# Tuning an antibody against the sulfur carrier subunit of molybdopterin synthase

The target is a eukaryotic molybdopterin synthase sulfur carrier subunit, a small protein that delivers sulfur during molybdenum cofactor synthesis. The site spans a helical surface, the neighboring strands and their connecting loops.

Target sequence: MRIKVLFFAKSREVAGLSEQVFELADGGNTEDLLHQIISAHPGLENVMKSCVFAVNQEYVRPCDKEPLKEGDEVAIIPPLSGG

The binder is an antibody Fv with a heavy chain (HC) and a light chain (LC), and it starts as: VH: EVKLEESGGGLVQPGGSMKLSCAASGFTLKYNQIDWVRQSPEKGLEWVAEIQSEQNGGAIHYAESVKGRFTVSRDDSKSSVYLQMNSLRAEDTGIYYCSGQGQKYWGQGTLVTVSA VL: QVVLTQSPGIMSASPGEKVTITCSASSSVDAIYWFQQKPGTSPKLWIYSTSRLISGVPARFRGSGSGTSYSLTISRMEAEDAATYYCQQYDDDSKTFGGGTKLEIK

Binder residues are marked HC or LC, and unmarked residues belong to the target. Numbering runs sequentially along each chain and follows no antibody scheme. All structures and outcomes here are computed, and none has been confirmed by experiment.

## Proline in place of HC Gln33, tyrosine in place of HC Gln101

What happens with proline in place of HC Gln33 and tyrosine in place of HC Gln101? Predicted affinity falls, so the starting design stays.

In CDR-H1, HC Gln33 hydrogen-bonds to the side chain and backbone of Ser39, while proline, which has no donor, makes no lasting contact. In CDR-H3, tyrosine trades a bond to the Glu23 backbone for one to the Ala25 backbone and rests against Leu24 and Gln36. Losing Ser39 is the likelier cost, though the pairing leaves that uncertain.

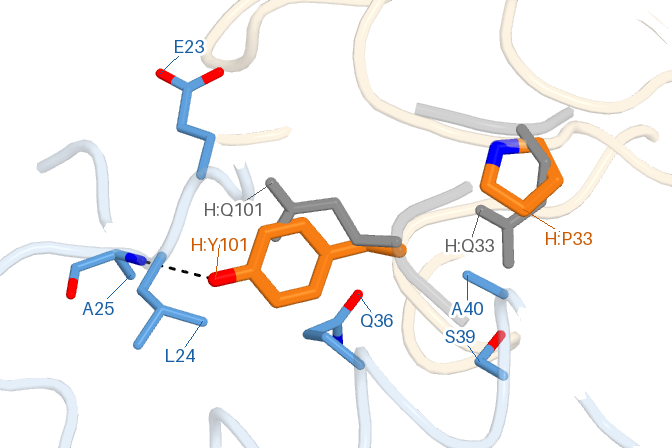
Proline at HC 33 and tyrosine at HC 101 near Leu24, Gln36 and Ser39, with old side chains gray, new ones orange and target residues blue. Only one of the repeated predictions is pictured each time, with dashes for its possible hydrogen bonds; the description keeps to bonds found in a majority of the models.

## Aspartate in place of LC Tyr33, asparagine in place of LC Tyr48

How does the design fare with aspartate in place of LC Tyr33 and asparagine in place of LC Tyr48? The pair is predicted to be very harmful and is dropped.

LC Tyr33, in CDR-L1, hydrogen-bonds to Glu45. The framework residue LC Tyr48 bonds to the Glu31 backbone and lies against His35. The variant cannot be placed reliably, but both replacements are probably too short, and aspartate may repel Glu45.

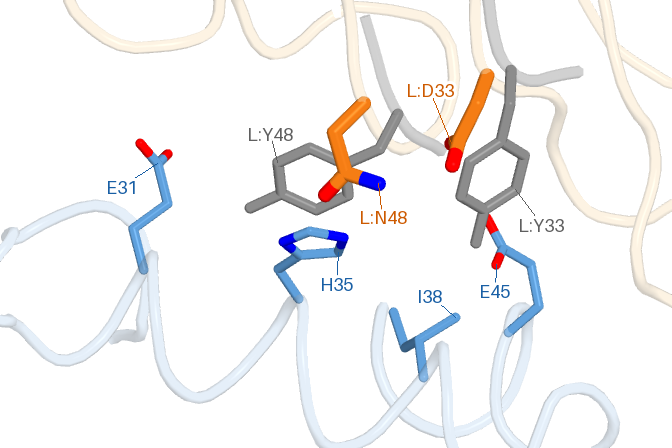
Aspartate at LC 33 and asparagine at LC 48, laid onto the earlier pose near Glu31, His35 and Glu45.

## Valine in place of LC Tyr33, histidine in place of LC Ser49

What about valine in place of LC Tyr33 and histidine in place of LC Ser49? Predicted affinity falls steeply, and neither is kept.

Both original hydroxyls hydrogen-bond to Glu45, whose carboxylate is a good acceptor. Valine cannot donate a bond, and histidine may be too bulky for serine's spot in CDR-L2. With no trustworthy model of the complex, this remains inference.

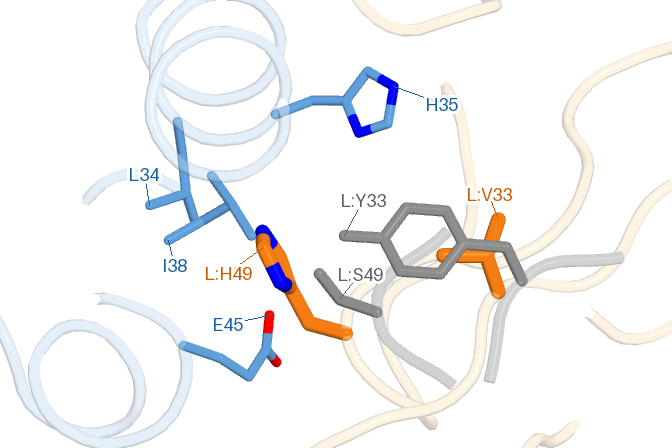
Valine at LC 33 and histidine at LC 49, with Leu34, Ile38 and Glu45.

## Lysine in place of HC Thr28, isoleucine in place of HC Gln55

What follows from lysine in place of HC Thr28 and isoleucine in place of HC Gln55? A large fall in predicted affinity rules the pair out.

HC Thr28 hydrogen-bonds to Arg2 and Glu23, while HC Gln55, in CDR-H2, lies against Gln20 and Val21 and bonds to the Val21 backbone. The variant's placement is uncertain. Lysine might be repelled by Arg2, and isoleucine's side chain cannot hydrogen-bond, so either could be responsible.

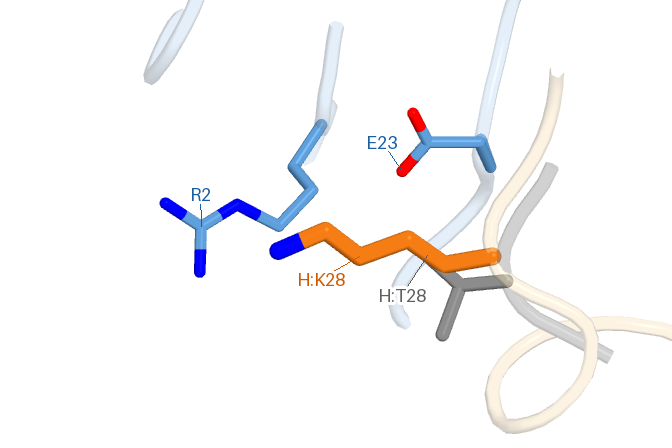
Lysine in place of HC Thr28, with Arg2 and Glu23.

## Histidine in place of HC Asn32

What does histidine in place of HC Asn32 do? Predicted affinity rises, making this the best design so far.

The asparagine, in CDR-H1, only grazes Glu23 and Gln36. Histidine reaches further, lying against Glu23 and hydrogen-bonding to it, which plausibly explains the gain. HC Tyr31 also meets Glu23, HC Gln52 bonds to the Ala40 backbone and LC Asp92 touches Pro42. In exchange, HC Thr28 lets go of Arg2, and HC Gln101 of the Glu23 backbone.

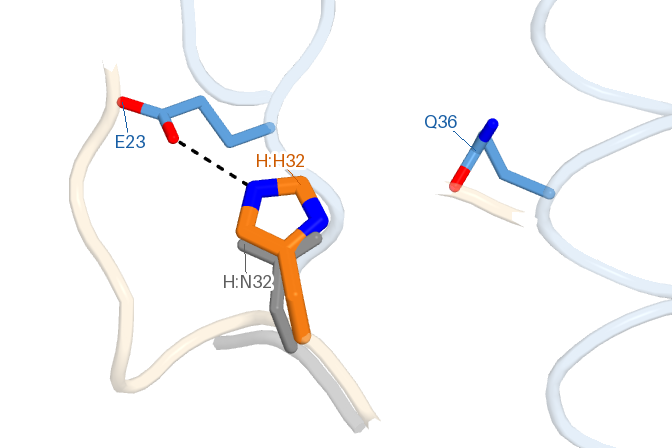
Histidine in place of HC Asn32, with Glu23 and Gln36.

## Proline in place of LC Tyr48

How does proline in place of LC Tyr48 compare? It is predicted to be very harmful, so tyrosine stays.

Proline offers neither an aromatic ring for His35 nor a hydroxyl for the Glu31 backbone, and no dependable arrangement of the complex emerges. It may also distort the framework, so lost contacts need not be the whole cause.

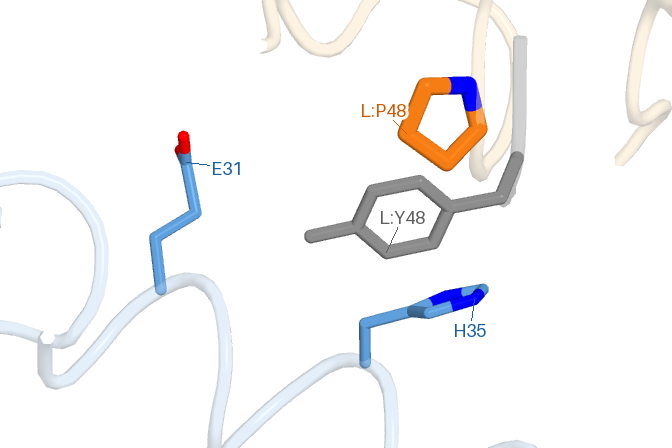
Proline in place of LC Tyr48, with Glu31 and His35.

## Serine in place of HC Gly102

What is the effect of serine in place of HC Gly102? Predicted affinity falls, and glycine is retained.

Serine preserves this CDR-H3 position's backbone bond to His35, adds packing there and hydrogen-bonds to Ser39. Next door, however, HC Gln101 loses its backbone bond to Gln36. Even a small side chain may shift the loop enough to outweigh the new contacts.

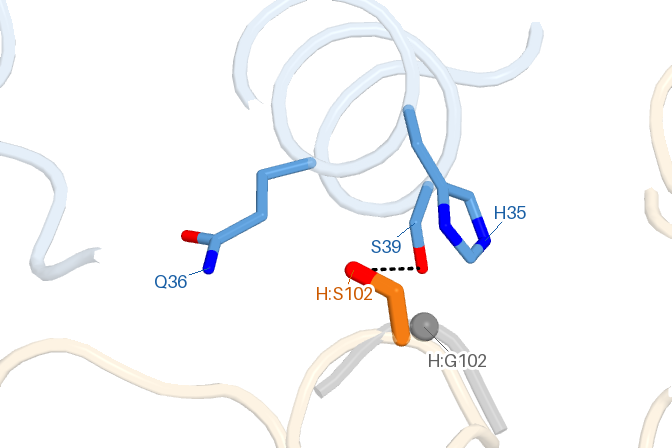
Serine in place of HC Gly102, with His35, Gln36 and Ser39.

## Serine in place of HC Gln33

And serine in place of HC Gln33? This mutation is predicted to be harmful and is set aside.

Glutamine lies against Ser39 and bonds to its backbone, whereas serine holds no stable contact. Other contacts shift both ways: HC Asn56 gains a bond to His41, for example, while HC Gln52 loses its bond to Ala40. Polarity alone seems insufficient without glutamine's reach.

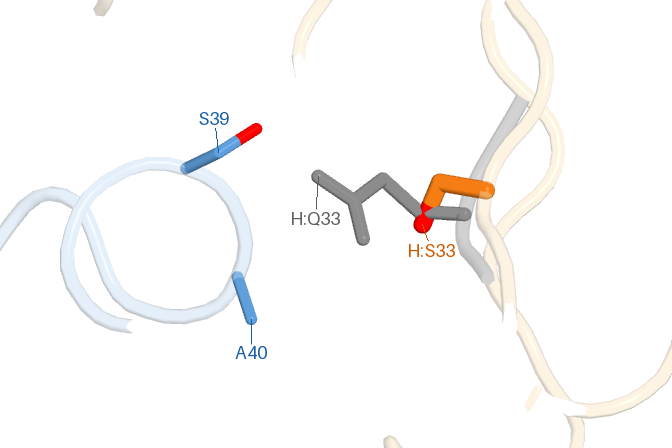
Serine in place of HC Gln33, with Ser39 and Ala40.

## Histidine in place of HC Gly102

What comes of histidine in place of HC Gly102? Predicted affinity falls sharply, so glycine stays.

Glycine brings its backbone close enough to bond with His35, and a ring may crowd that approach. The variant has no reliable pose in which to check this.

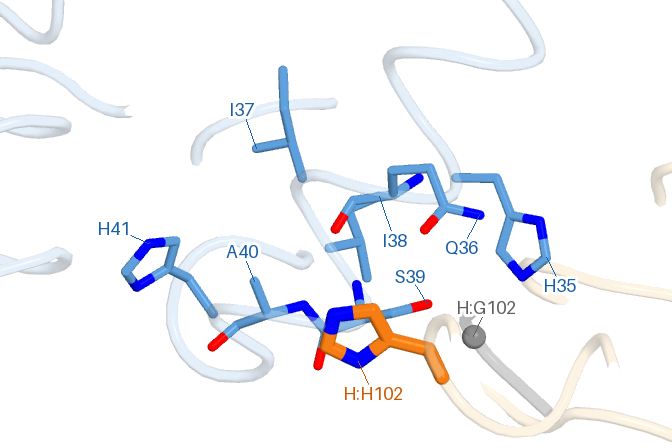
Histidine in place of HC Gly102, laid onto the earlier pose beside target residues His35 through His41.

## Glycine in place of LC Tyr48, glutamine in place of LC Arg52

Where do glycine in place of LC Tyr48 and glutamine in place of LC Arg52 lead? Together they are predicted to be very harmful, and both are discarded.

Glycine removes the side chain that meets Glu31 and His35, and glutamine shortens the CDR-L2 residue resting on Leu34. The modelled complex is too uncertain to read. Losing the tyrosine fits the earlier results, but glutamine's share is unknown.

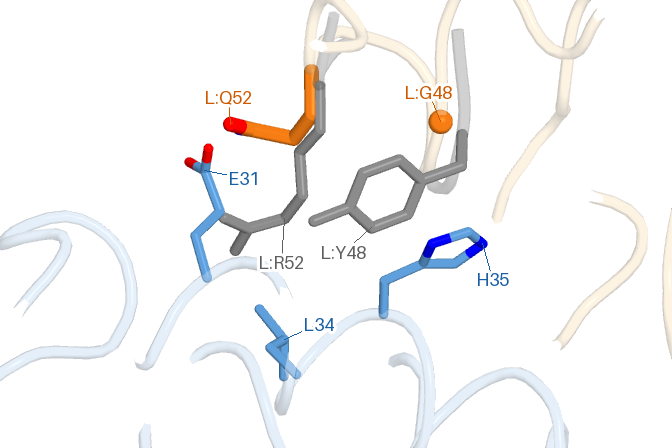
Glycine at LC 48 and glutamine at LC 52, laid onto the earlier pose near Glu31, Leu34 and His35.

## Phenylalanine in place of HC Gln33

How does phenylalanine in place of HC Gln33 fare? The fall in predicted affinity is large, and glutamine remains.

No convincing placement is found. Phenylalanine cannot reproduce glutamine's bond to the Ser39 backbone, and its rigid ring may also crowd that surface, which would explain why it costs more than serine.

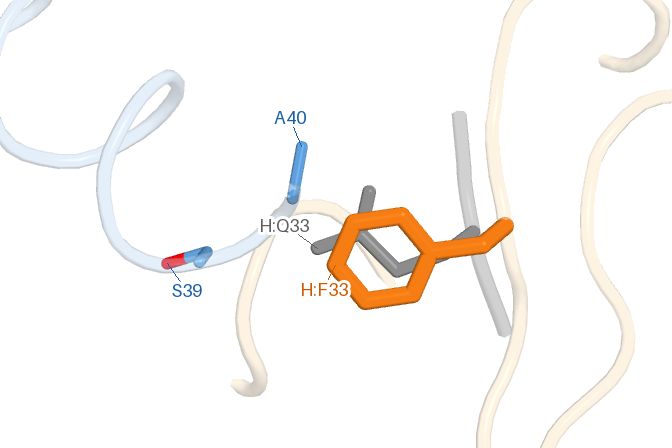
Phenylalanine in place of HC Gln33, laid onto the earlier pose near Ser39 and Ala40.

## Arginine in place of LC Tyr90

What changes with arginine in place of LC Tyr90? It is predicted to be harmless, with about the same affinity, and is not adopted.

In CDR-L3, tyrosine's packing against Ser39 and Pro42 gives way to a hydrogen bond to Ser39. LC Tyr33 engages Glu45 and LC Tyr48 reaches Ile38, but HC Gln101 loses its backbone bond to Gln36 and LC Asp92 leaves Pro42. Gains and losses appear to cancel.

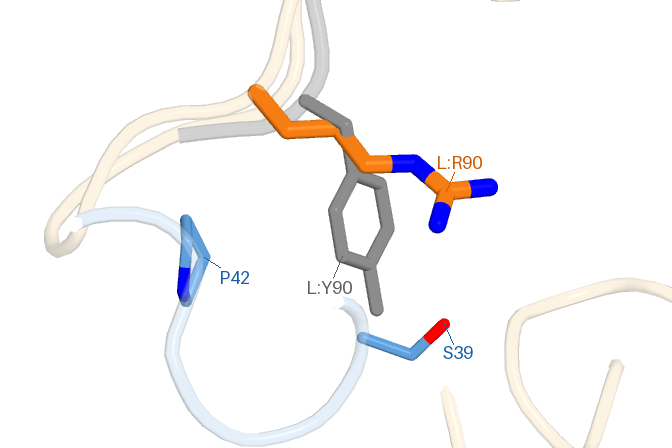
Arginine in place of LC Tyr90, with Ser39 and Pro42.

## Tyrosine in place of HC Gln101, asparagine in place of LC Asp93

What happens with tyrosine in place of HC Gln101 and asparagine in place of LC Asp93? The pair is predicted to be helpful and joins HC His32 in the best design so far.

Tyrosine keeps the backbone bond to Gln36 and adds packing against Glu23 and Leu24, although LC Asp92 slips off Pro42. Neither residue at LC 93 contacts the target consistently. The broad aromatic ring is the more visible explanation, but removing a negative charge from CDR-L3 could also contribute.

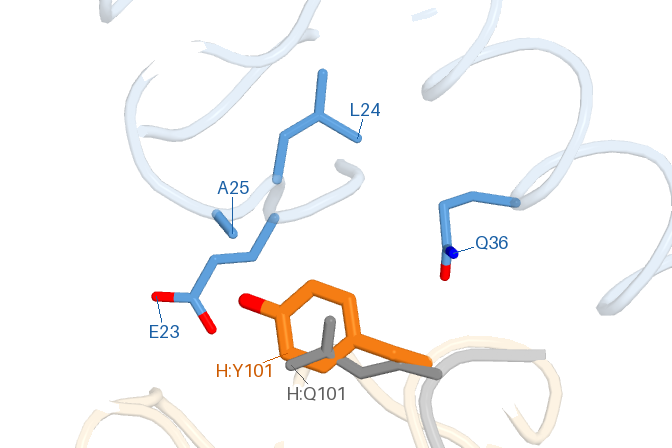
Tyrosine in place of HC Gln101, with Glu23, Leu24 and Gln36.

## Arginine in place of LC Tyr90, alongside HC Tyr101 and LC Asn93

What does arginine in place of LC Tyr90 do in this background? Predicted affinity rises, and the mutation is carried forward.

Here the outgoing tyrosine touches only Pro42. Arginine again bonds to Ser39, while LC Tyr33 settles against Glu45 and LC Tyr48 against Ile38. HC Tyr101 leaves Glu23, but its backbone bond to Gln36 survives. The same mutation seems to give up less this time, showing how an outcome can depend on the surrounding design.

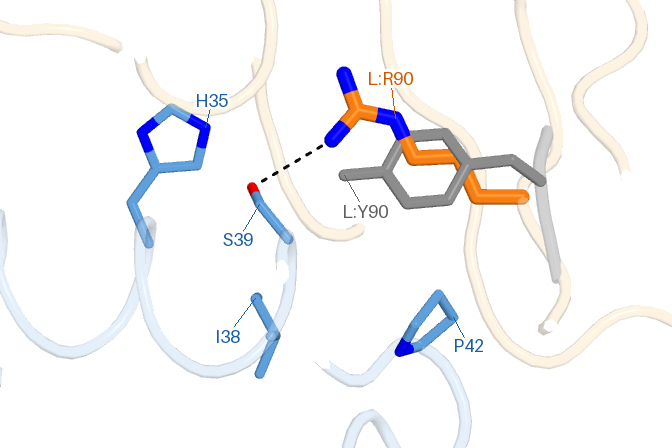
Arginine in place of LC Tyr90, with Ile38, Ser39 and Pro42.

## Arginine in place of HC Tyr101, phenylalanine in place of LC Ser51

What about arginine in place of HC Tyr101 and phenylalanine in place of LC Ser51? Predicted affinity falls, so neither is kept.

Arginine bonds to the Glu23 backbone and lies along Leu24 and Ala25. The backbone bond to Gln36 holds, but tyrosine's packing there is gone, and HC Gln33 loses touch with Ala40. LC 51 makes no lasting contact in either form, which points tentatively to the arginine.

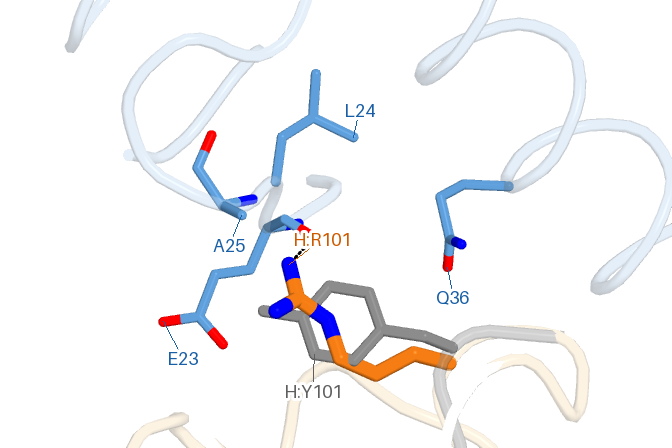
Arginine in place of HC Tyr101, with Glu23, Leu24, Ala25 and Gln36.

## Histidine in place of HC Gly102, beside HC Tyr101

How does histidine in place of HC Gly102 fare in the current design? It is again predicted to be very harmful and is rejected.

Histidine presses against Gln36, Ser39 and Ala40, but the backbone bond to His35 disappears. HC Gln33 loses both Ser39 and Ala40, and LC Asp30 loses its bond to Asn46. The ring appears to take space that HC Gln33 needs.

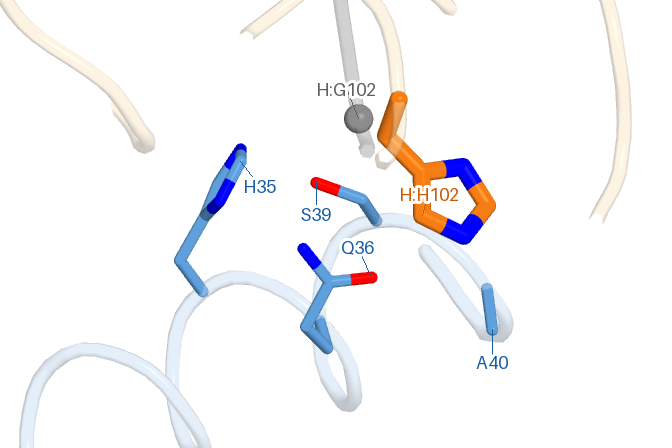
Histidine in place of HC Gly102, with His35, Gln36, Ser39 and Ala40.

## Proline in place of HC Gln33, glutamine in place of HC Tyr101

What results from proline in place of HC Gln33 and glutamine in place of HC Tyr101? Predicted affinity falls a long way, leaving the best design so far unchanged.

Proline gives up Ser39 and Ala40. Glutamine merely brushes His35 and Gln36, without tyrosine's packing or backbone bond, and LC Arg90 also releases Ser39. Weakening neighboring loops together probably loosens the hold on this helix.

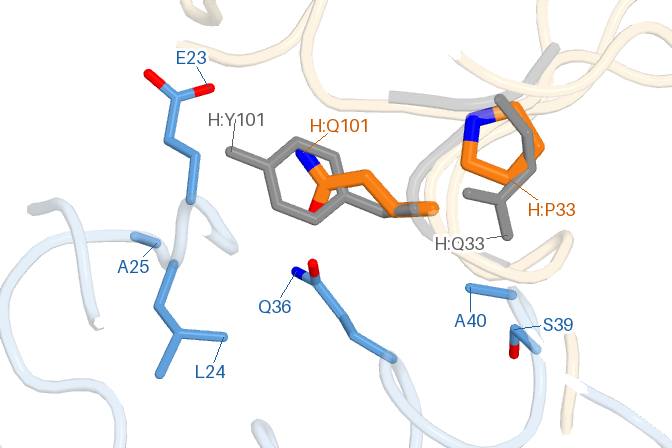
Proline at HC 33 and glutamine at HC 101, with Leu24, Gln36, Ser39 and Ala40.

## Arginine in place of HC Tyr101

What does arginine in place of HC Tyr101 do alone? It is predicted to be harmful, so tyrosine stays.

Arginine bonds to the Glu23 backbone and keeps the backbone bond to Gln36, but packing against Leu24 and Gln36 is lost, and HC Gln33 again leaves Ala40. Arginine thus suffices for a loss without LC Phe51. An added hydrogen bond apparently cannot replace the ring's fit.

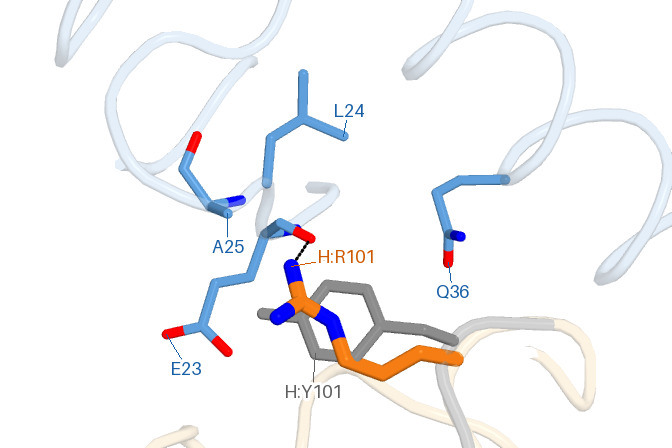
Arginine in place of HC Tyr101, near Glu23, Leu24 and Gln36.

## What this target wants from a binder

The best design overall has histidine in place of HC Asn32, tyrosine in place of HC Gln101, arginine in place of LC Tyr90 and asparagine in place of LC Asp93. Its predicted affinity is far above that of the start, and its interface is modelled with confidence.

Final sequence: VH: EVKLEESGGGLVQPGGSMKLSCAASGFTLKYHQIDWVRQSPEKGLEWVAEIQSEQNGGAIHYAESVKGRFTVSRDDSKSSVYLQMNSLRAEDTGIYYCSGYGQKYWGQGTLVTVSA VL: QVVLTQSPGIMSASPGEKVTITCSASSSVDAIYWFQQKPGTSPKLWIYSTSRLISGVPARFRGSGSGTSYSLTISRMEAEDAATYYCQQRDDNSKTFGGGTKLEIK

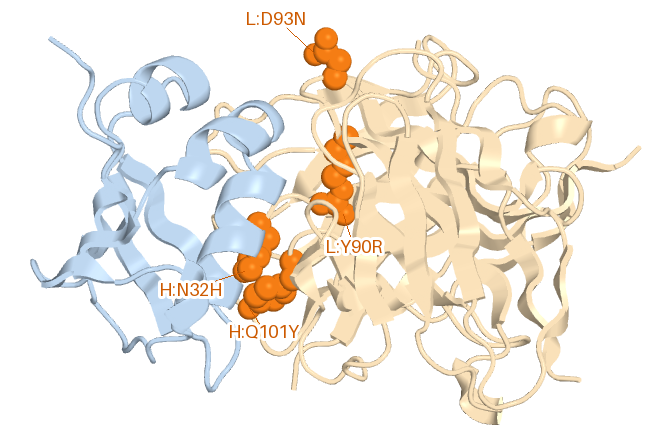
The final complex, with the target pale blue, the binder pale orange and the side chains that differ from the start as orange spheres.

Along the strands, the predictions favor hydrogen-bonding partners for Glu23, namely HC His32 and HC Thr28. HC Tyr31 packs beside them, and HC Gln55 bonds to the Val21 backbone.

Against the helix from His35 to Ala40, they favor a long amide at HC 33, tyrosine at HC 101 and glycine at HC 102. Arginine at LC 90 supplies a donor for Ser39, though its predicted benefit appears only with HC Tyr101 and LC Asn93 present. Elsewhere on the light chain, they favor keeping the framework ring of LC Tyr48 against His35 and, on the evidence of paired mutations, the hydroxyls of LC Tyr33 and LC Ser49 at Glu45.

The predictions argue against adding a side chain at HC 102, putting proline, serine or phenylalanine at HC 33, using arginine at HC 101, or removing the ring at LC 48. They tend to reward new contacts that leave the backbone hydrogen bonds at His35, Gln36 and Ser39 intact.